A surface that mixes exposed hydrocarbon with clustered charges sets an antibody two chemical tasks: it must cover the nonpolar side chains and find partners for any polar groups that it takes out of water. The site on UPF0102 protein E6I52_03810, from a Chloroflexota bacterium, posed both, with a partly nonpolar helical face lying beside loops rich in aspartate and glutamate. All structures and binding changes described here were computed, and none was measured at the bench.

Target sequence: MTGHNISLGHFGELVAETHLVRSGATVLARNYRFQPGEIDLIVEHDDDLVAVEVKTRTELDLETPEEAVTRWKLRRMALGLQTFAAENDMLERHWRLDVVAVDIDLDGNVRRCEHIRDAYDG

Starting antibody Fv: VH: EVQLVESGGGLIQPGGSLRLSCAASGLDISWYLMHWVRQAPGKGLEWVSVLFMLGLTYYADSVKGRFTISRNNSKNTLYLQMNSLRAEDTAIYYCARFRRKALDSWGQGTLVTVSS VL: DIQMTQSPSSVSASVGDRVTITCRASQGIRKFLAWYQQKPGKAPQLLIYAASNLHSGVPPRFSGSGSGTDFTLTITSLQPEDFASYYCQQHLKPTRLTFGGGTKVEIK

Modelled complex:
């Protein structure tokens, strides 16, 4: 069901963004599209250029959100982040890929918002 | 297993040209920042060049305008075209992969000697 | 360019000794520093990334510390295989790297 998952995913992205901004990040882009993919959030944090994958699950899911992020997807995100950096004259910045895992209970309350820094190892 | 194997070194006169190759296996070089690093005999390591995933290139000032880094993705091979060679370019040339904030994989190097 | 000043240029030591190598950057580089080991006739091998993180398979007798401009590599109990040259390297900008001049660790 695409509409429900998009709505849940968009709420998770808002939760993740709020967490990141509270930690001192500045949002540079949301839902950045590049060929062949998309990055949920691009932020600047401590002069680093950071691509963020947001994964959202309810407490009934059998799989944790961070387990759904594959190496293949992270490698595509790295390409996308370099594309963004080239377009914005930011190639001299350090870059990294982070994952924010958001668990939401059946009442819509956020049970966990975990920031997994530097998730891409190559 | 990641392997990087350089070739194409040799003896050349000043002003000459050589093309070095770095054949890769166990990784897809198009997914990493790839570097050349050189080491003159008895000397330390000197960075030469980087090739970005998108094909953008950057060079040390000492080689800019004379050296060109490139790749052939279908052959999984990195290249260094070296033109207008000088005696100070004499070195062992290494290719290396940049991953997780370091050069984590290196080839064994190929020797370039530039002398009259 | 960011210059990396490495000291000492050489050190004579015995098996079991503690060896300390320093690296100073000409400007702040945060923790964007790596250490490499190079044995004679061999390519460099990564020891430490991001100033203090051991690369996979590196023995725990190696440690790195520092941030900003001053960095240290320590070998706490020198082994026969540790007689080699050591290089620091900064990557504050991914478009340009620089290495320290190297430190040769020799058997006394």
């Amino acid at each position: 069901m695409t509409g429900h998952n998009i709505s849940l995913g968009h709420f998770g992205e808002l939760v993740a963004e709020t967490h990141l901004v509270r930690s001192g990040a500045t949002v540079l882009a949301r839902n950045y599209r590049f060929q062949p993919g998309e990055i949920d959030l691009i932020v600047e944090h401590d002069d680093d250029l950071v691509a963020v994958e947001v994964k959202t699950r309810t407490e009934l899911d059998l799989e944790t959100p961070e387990e759904a992020v594959t190496r293949w997807k992270l490698r595509r995100m790295a390409l996308g982040l370099q594309t963004f950096a080239a377009e914005n004259d930011m190639l001299e910045r350090h870059w990294r890929l982070d994952v924010v895992a958001v668990d939401i209970d059946l009442d819509g309350n956020v049970r966990r918002c975990e920031h997994i820094r530097d998730a891409y190892d190559g | 297993e990641v392997q990087l194997v350089e070739s194409g070194g040799g003896l050349i006169q000043p002003g000459g040209s050589l093309r070095l190759s770095c054949a890769a296996s166990g990784l897809d070089i198009s997914w990493y920042l790839m570097h050349w690093v050189r080491q003159a005999p008895g000397k330390g390591l000197e960075w030469v060049s980087v090739l970005f995933m998108l094909g953008l290139t950057y060079y040390a000032d000492s080689v800019k305008g004379r050296f060109t880094i490139s790749r052939n993705n279908s052959k999984n091979t990195l290249y260094l075209q070296m033109n207008s060679l000088r005696a100070e370019d004499t070195a062992i040339y290494y290719c290396a992969r940049f991953r997780r904030k370091a050069l984590d994989s290196w080839g064994q190097g190929t020797l370039v000697t530039v002398s009259s | 360019d960011i210059q990396m000043t490495q000291s000492p240029s050489s050190v004579s030591a015995s098996v079991g000794d503690r060896v300390t190598i320093t690296c100073r950057a000409s400007q702040g580089i945060r923790k964007f520093l790596a250490w490499y080991q190079q044995k004679p006739g061999k390519a460099p091998q990564l020891l430490i990334y991001a100033a203090s993180n051991l690369h996979s398979g590196v023995p725990p007798r190696f440690s790195g510390s520092g941030s900003g401009t001053d960095f240290t590599l320590t070998i706490t109990s020198l082994q026969p295989e540790d007689f080699a040259s050591y290089y620091c390297q900064q990557h504050l900008k991914p478009t340009r790297l620089t290495f320290g001049g190297g430190t040769k660790v020799e058997i006394k």

Residues are numbered sequentially along each chain. Antibody residues carry the label VH or VL, and unlabelled residues belong to the target. Each variant was made from, and compared with, the parent sequence, meaning the best design up to that point.

## Variant 1: VL P94L

VL Pro94, in CDR-L3, rested against the target loop residues Glu92 and Arg93. Replacing it with leucine was expected to enhance affinity, and the variant became the parent sequence.

VL Leu94 extended the packing to His94 and formed a main-chain hydrogen bond with Glu92, although VH Met53 lost its hydrogen bond to Gln82. Proline lacks an amide hydrogen and restricts the backbone, so leucine probably helped both by freeing the main chain to pair and by covering more surface.

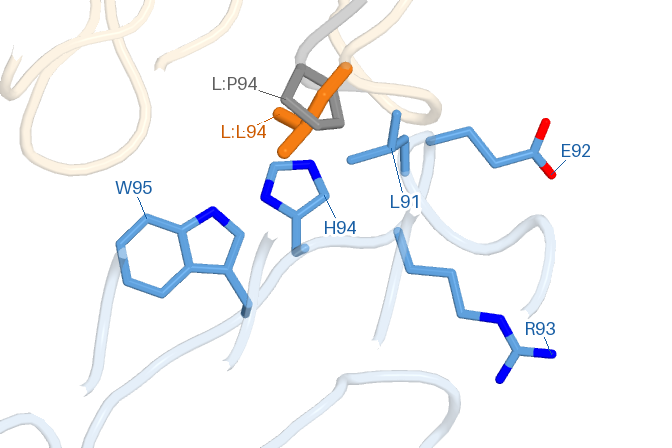
VL P94L beside target residues Leu91 to Trp95, with the old side chain gray, the new one orange and the target blue. Each close-up shows one of several predicted models, with close polar atoms joined by dashes; the description keeps to bonds found in a majority of the models.

## Variant 2: VH F98R + VL L94D

VH Phe98, in CDR-H3, only grazed His94, whereas VL Leu94 lay along Glu92, Arg93 and His94. Making both positions charged gave a predicted loss, and the parent sequence was kept.

VH Arg98 hydrogen-bonded to the Gly122 backbone and VL Asp94 to Trp95, but the leucine's contacts disappeared, as did those of VL His91 with His94. The new polar bonds apparently did not repay the loosened grip on this loop.

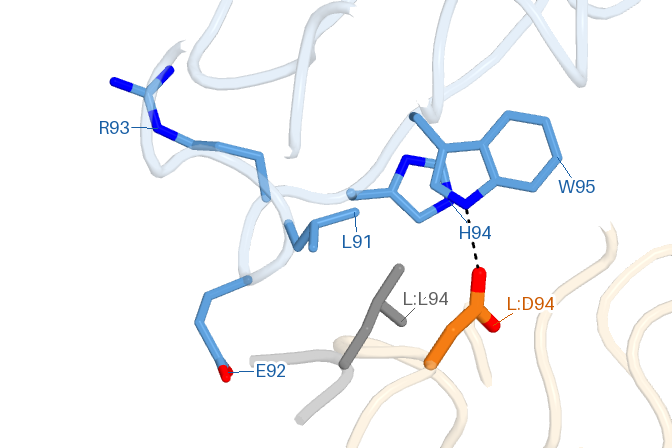
VL L94D near target residues Leu91 to Trp95.

## Variant 3: VH Y32K + VL L94Y

VH Tyr32, in CDR-H1, lay against the C-terminal Gly122 and hydrogen-bonded to its backbone, while VL Leu94 held the Glu92–His94 loop. The double mutant was expected to be a much weaker binder and was dropped.

No reliable placement emerged for it. Losing a ring at one site or crowding the other could have been responsible.

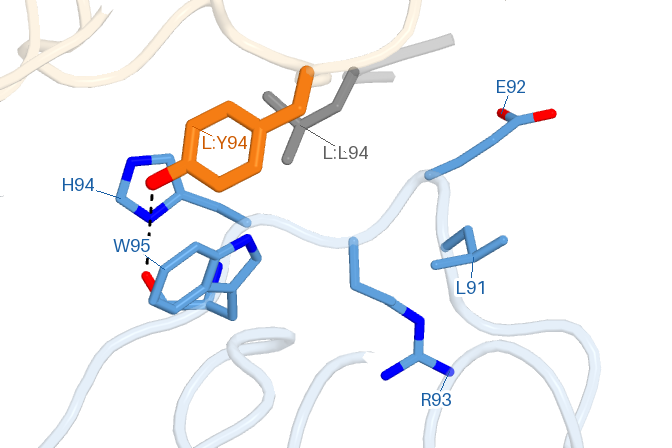
VL L94Y with the target segment from Leu91 to Trp95.

## Variant 4: VL F32Y + VL L94G

VL Phe32, in CDR-L1, and VL Leu94 both touched His94. Adding a hydroxyl to the first and removing the side chain of the second produced a large predicted loss, leaving the parent sequence unchanged.

The binding geometry was too uncertain to interpret. Glycine gives up packing and makes a loop more flexible, a plausible cost, but the tyrosine may also have contributed.

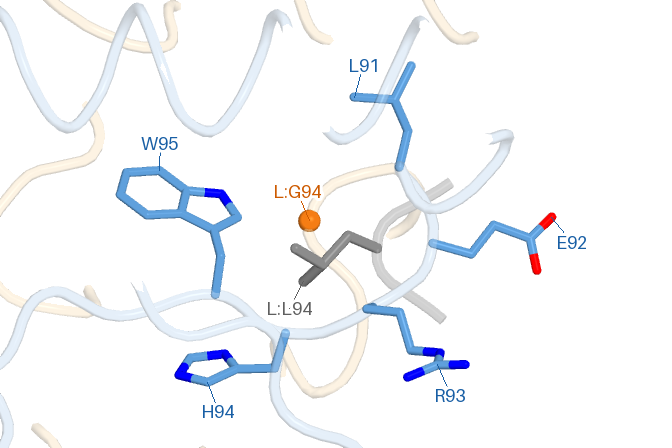
VL L94G opposite target residues Leu91 to Trp95.

## Variant 5: VL R30K

VL Arg30, in CDR-L1, formed a salt bridge with Asp48 and a hydrogen bond to the Asp46 backbone. Lysine at this position was expected to reduce affinity and was not adopted on its own.

VL Lys30 paired with Asp47 instead, and VH Lys101 took up Asp48. The charge was conserved, but an ammonium group cannot reproduce the broad hydrogen-bonding edge of guanidinium, which may explain the cost in this background.

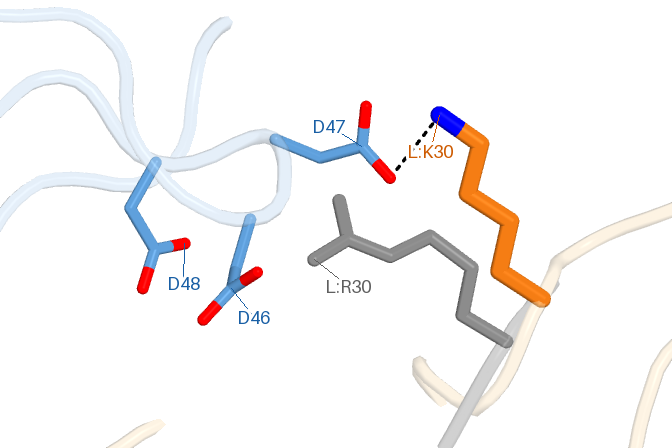
VL R30K facing target Asp46, Asp47 and Asp48.

## Variant 6: VL R30K + VL H91N

The same replacement of VL Arg30, the partner of Asp46 and Asp48, was combined with a mutation of VL His91, which touched His94 and bonded to it through the backbone. The result was a predicted gain, and both mutations entered the parent sequence.

VL Lys30 again paired with Asp47. VL Asn91 kept the earlier contacts and added a side-chain hydrogen bond to His94, while VH Trp31 gained contact with Tyr120 and VH Met53 with Trp95. Comparison with variant 5 credited the improvement to asparagine, at least alongside VL Lys30. Its compact amide may have suited His94 better than another imidazole did.

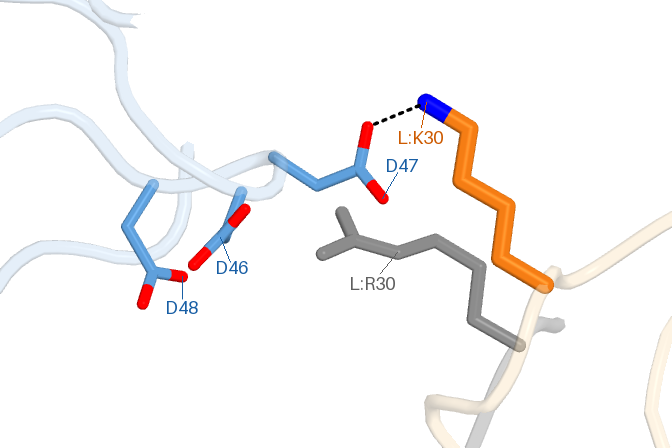
VL R30K beside the target's Asp46–Asp48 stretch.

## Variant 7: VH F52W + VL L94F

VH Phe52, in CDR-H2, covered Leu91, and VL Leu94 occupied the adjoining stretch of the same target loop. Enlarging both was expected to reduce affinity sharply, so neither mutation was retained.

The complex had no dependable pose. Crowding by the larger rings was a possible cause, though it could not be assigned to either one.

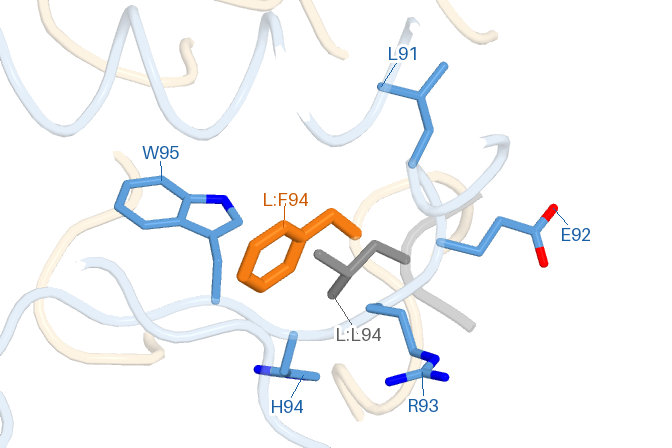
VL L94F near target residues Leu91 to Trp95.

## Variant 8: VH M53L + VH L56T

In CDR-H2, VH Met53 lay against helical Ala78, Leu79 and Gln82 and the strand residue Trp95, while VH Leu56 touched Leu91. This variant was expected to be a stronger binder and became the parent sequence.

VH Leu53 kept all of those partners except Ala78, and VH Thr56 still met Leu91, so the contacts offered no clear explanation. Leucine is less flexible than methionine and threonine exposes less hydrocarbon than leucine; either difference might have helped.

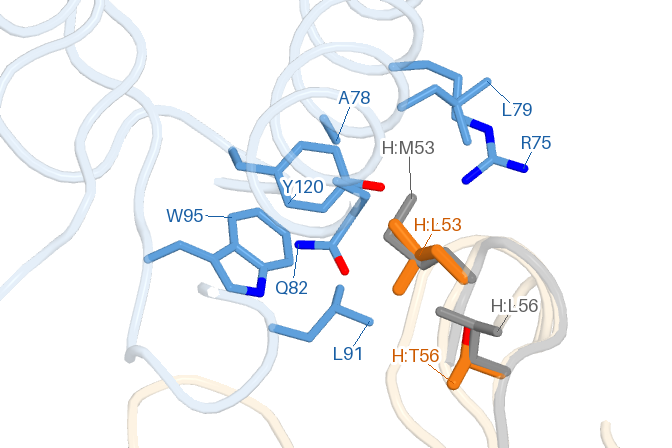
VH M53L + VH L56T among target Arg75, Ala78, Leu79, Gln82, Leu91, Trp95 and Tyr120.

## Variant 9: VH L54K + VL K30A

VH Leu54 sat on helical Gln82 and Thr83, and VL Lys30 formed the salt bridge to Asp47. A large predicted loss followed their replacement, and the parent sequence stood.

The variant could not be placed with confidence. It put a charge against an uncharged part of the helix and removed one from an acidic patch, and both changes were potentially costly.

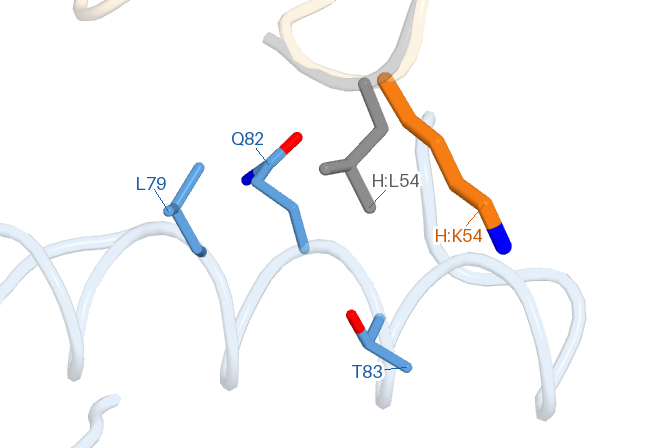
VH L54K, overlaid on the parent sequence's pose, near target Leu79, Gln82 and Thr83.

## Variant 10: VH R99K + VL N91Y

VH Arg99, in CDR-H3, paired with Asp121, and VL Asn91 made a backbone hydrogen bond with His94. The variant was expected to be a weaker binder and was set aside.

VH Lys99 preserved the salt bridge, and VL Tyr91 kept the backbone bond while packing against His94. However, VH Phe98 and VH Lys101 lost contact with that histidine, suggesting that the bulky tyrosine displaced its neighbours. An effect of the lysine could not be excluded.

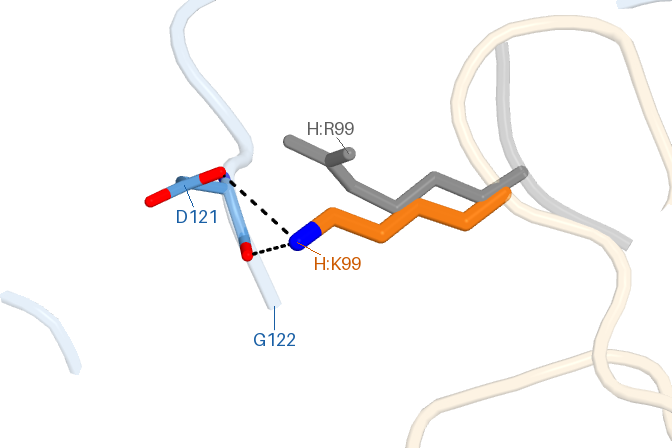
VH R99K beside target Asp121 and Gly122.

## Variant 11: VL L92Q + VL K93V

VL Leu92 merely brushed Glu92 and His94, whereas VL Lys93 lay against Glu92 in a salt bridge. Mutating the pair was expected to reduce affinity, and the parent sequence was retained.

VL Gln92 remained peripheral, and VL Val93 scarcely reached Glu92. Loss of the ion pair was the likeliest cause, although the two mutations were not separated.

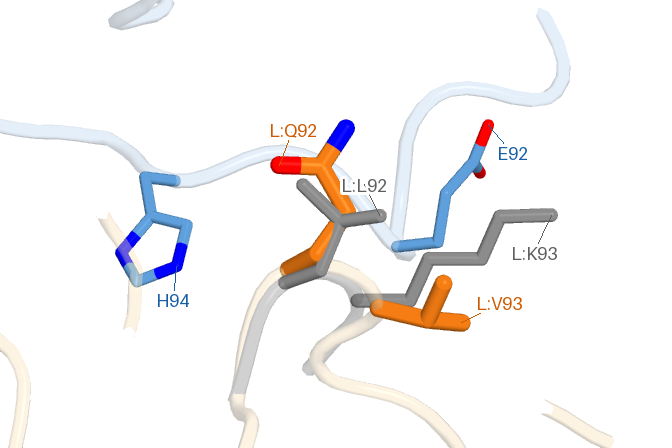
VL L92Q + VL K93V near target Glu92 and His94.

## Variant 12: VH R97G + VH R99I

VH Arg97 had only marginal contact with Asp121, the salt-bridge partner of VH Arg99. Removing both charges left predicted affinity essentially unchanged, and the variant was not carried forward.

VH Gly97 made no steady contact, but VH Ile99 settled against Tyr120 and Asp121. VH Trp31 traded Arg71 for Leu79 and Gly122, and VH Ser30 lost its hydrogen bonds to Arg75. New packing may have offset the lost polar interactions.

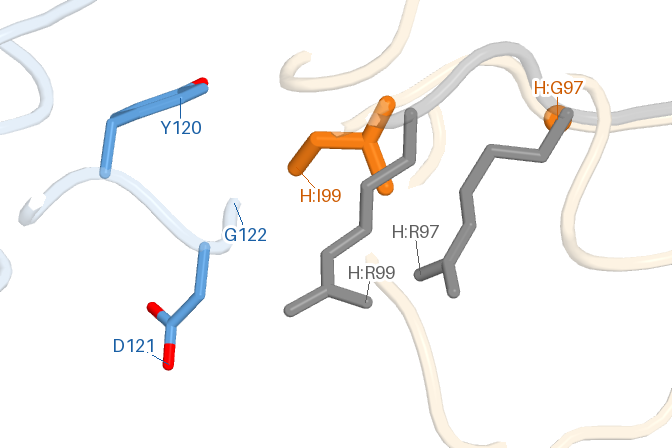
VH R97G + VH R99I beside target Tyr120, Asp121 and Gly122.

## Variant 13: VL N91D + VL L94P

VL Asn91 and VL Leu94 made backbone hydrogen bonds with His94 and Glu92, respectively. Introducing aspartate and restoring proline gave a predicted loss, so the parent sequence stayed.

VL Asp91 kept its backbone bond. VL Pro94 still packed along the loop but lacked the bond to Glu92, consistent with variant 1. An extra negative charge near this acidic surface may have added to the cost.

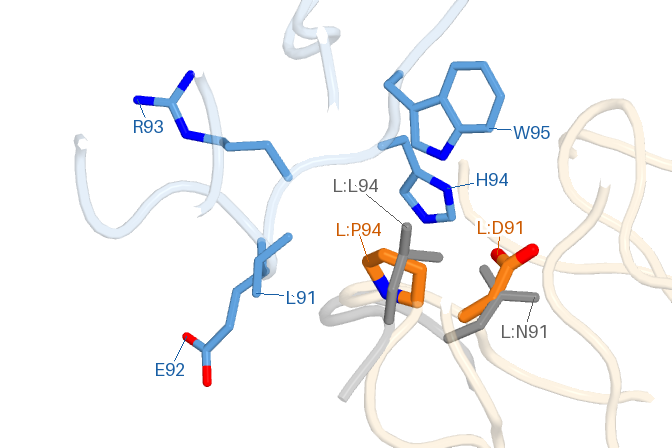
VL N91D + VL L94P with target residues Leu91 to Trp95.

## Variant 14: VH L53F + VL L94Q

VH Leu53 contacted Leu79, Gln82 and Trp95, and VL Leu94 lay along the Glu92–His94 loop. Their joint replacement was expected to reduce affinity greatly and was discarded.

VH Phe53 additionally reached Ala78, and VL Gln94 kept the leucine's contacts while adding hydrogen bonds to the Leu91 and Arg93 backbone. Elsewhere, VH Ser30 lost its backbone bond to Arg75, and VH Trp31 left Arg71. These changes did not explain so large a loss, though crowding by phenylalanine or the cost of desolvating glutamine could have contributed.

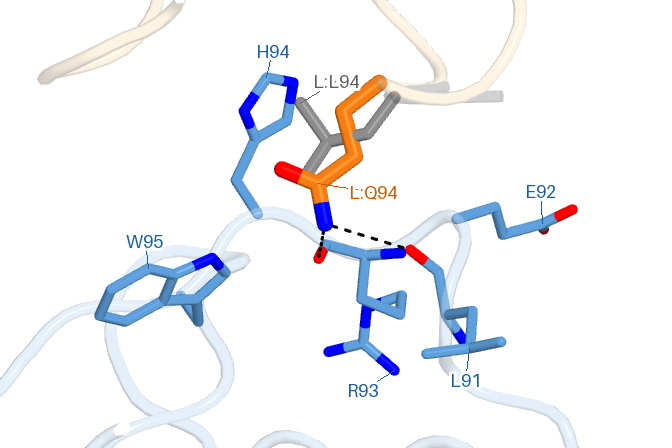
VL L94Q against target residues Leu91 to Trp95.

## Variant 15: VH T56L + VL L94P

VH Thr56 touched Leu91, and VL Leu94 packed on the loop and paired with the Glu92 backbone. With both returned to their starting residues, the variant was expected to be a far weaker binder and was not kept.

VH Leu56 still touched Leu91, but VL Pro94 again lacked the main-chain bond, and VL Phe32 lost contact with Asp47. Proline was probably part of the cause; the share due to VH Leu56 remained unresolved.

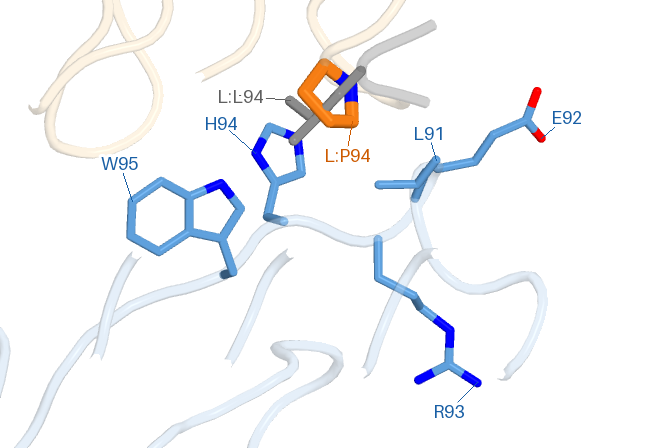
VL L94P alongside target residues Leu91 to Trp95.

## The final design and its site

The best design was variant 8, carrying VH M53L + VH L56T and VL R30K + VL H91N + VL P94L. Its interface was modelled with confidence, and it was expected to be a much stronger binder than the starting antibody.

Final sequence: VH: EVQLVESGGGLIQPGGSLRLSCAASGLDISWYLMHWVRQAPGKGLEWVSVLFLLGTTYYADSVKGRFTISRNNSKNTLYLQMNSLRAEDTAIYYCARFRRKALDSWGQGTLVTVSS VL: DIQMTQSPSSVSASVGDRVTITCRASQGIKKFLAWYQQKPGKAPQLLIYAASNLHSGVPPRFSGSGSGTDFTLTITSLQPEDFASYYCQQNLKLTRLTFGGGTKVEIK

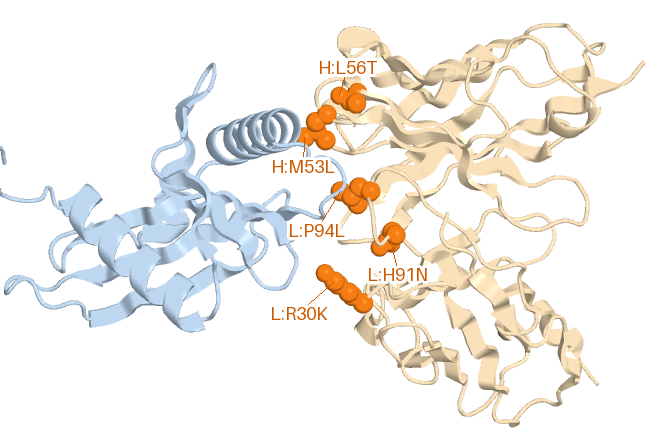
The final complex, with the target pale blue, the antibody pale orange and the side chains that differ from the start as orange spheres.

Above all, the predictions favored close pairing of CDR-L3 with the Glu92–His94 loop. This meant leucine at VL 94, combining nonpolar packing with a main-chain hydrogen bond, a compact neutral amide at VL 91, and a positive VL 93 facing Glu92. Every variant that replaced VL Leu94, whether with proline, glycine, an aromatic or a polar residue, gave a predicted loss, although each also carried a second mutation.

Over Leu79, Gln82, Thr83 and Trp95, the favored design placed leucines at VH 53 and 54, with VH Phe52 and the small VH Thr56 against Leu91. Variants that added a larger ring or a charge to CDR-H2 fared poorly, again as double mutants. VH Ser30 and VH Trp31 covered Arg75, Arg71 and Tyr120, while VL Lys30, VH Lys101, VH Arg100 and VH Arg99 met Asp47, Asp48, Asp118 and Asp121, respectively. Of these ion pairs, the one to Asp121 appeared replaceable by packing, and lysine at VL 30 was favored only together with VL Asn91. Overall, the predictions favored moderately sized aliphatic side chains on the nonpolar surfaces and positive charges at the acidic rim, and they argued against adding bulk or polar groups merely to make more contacts.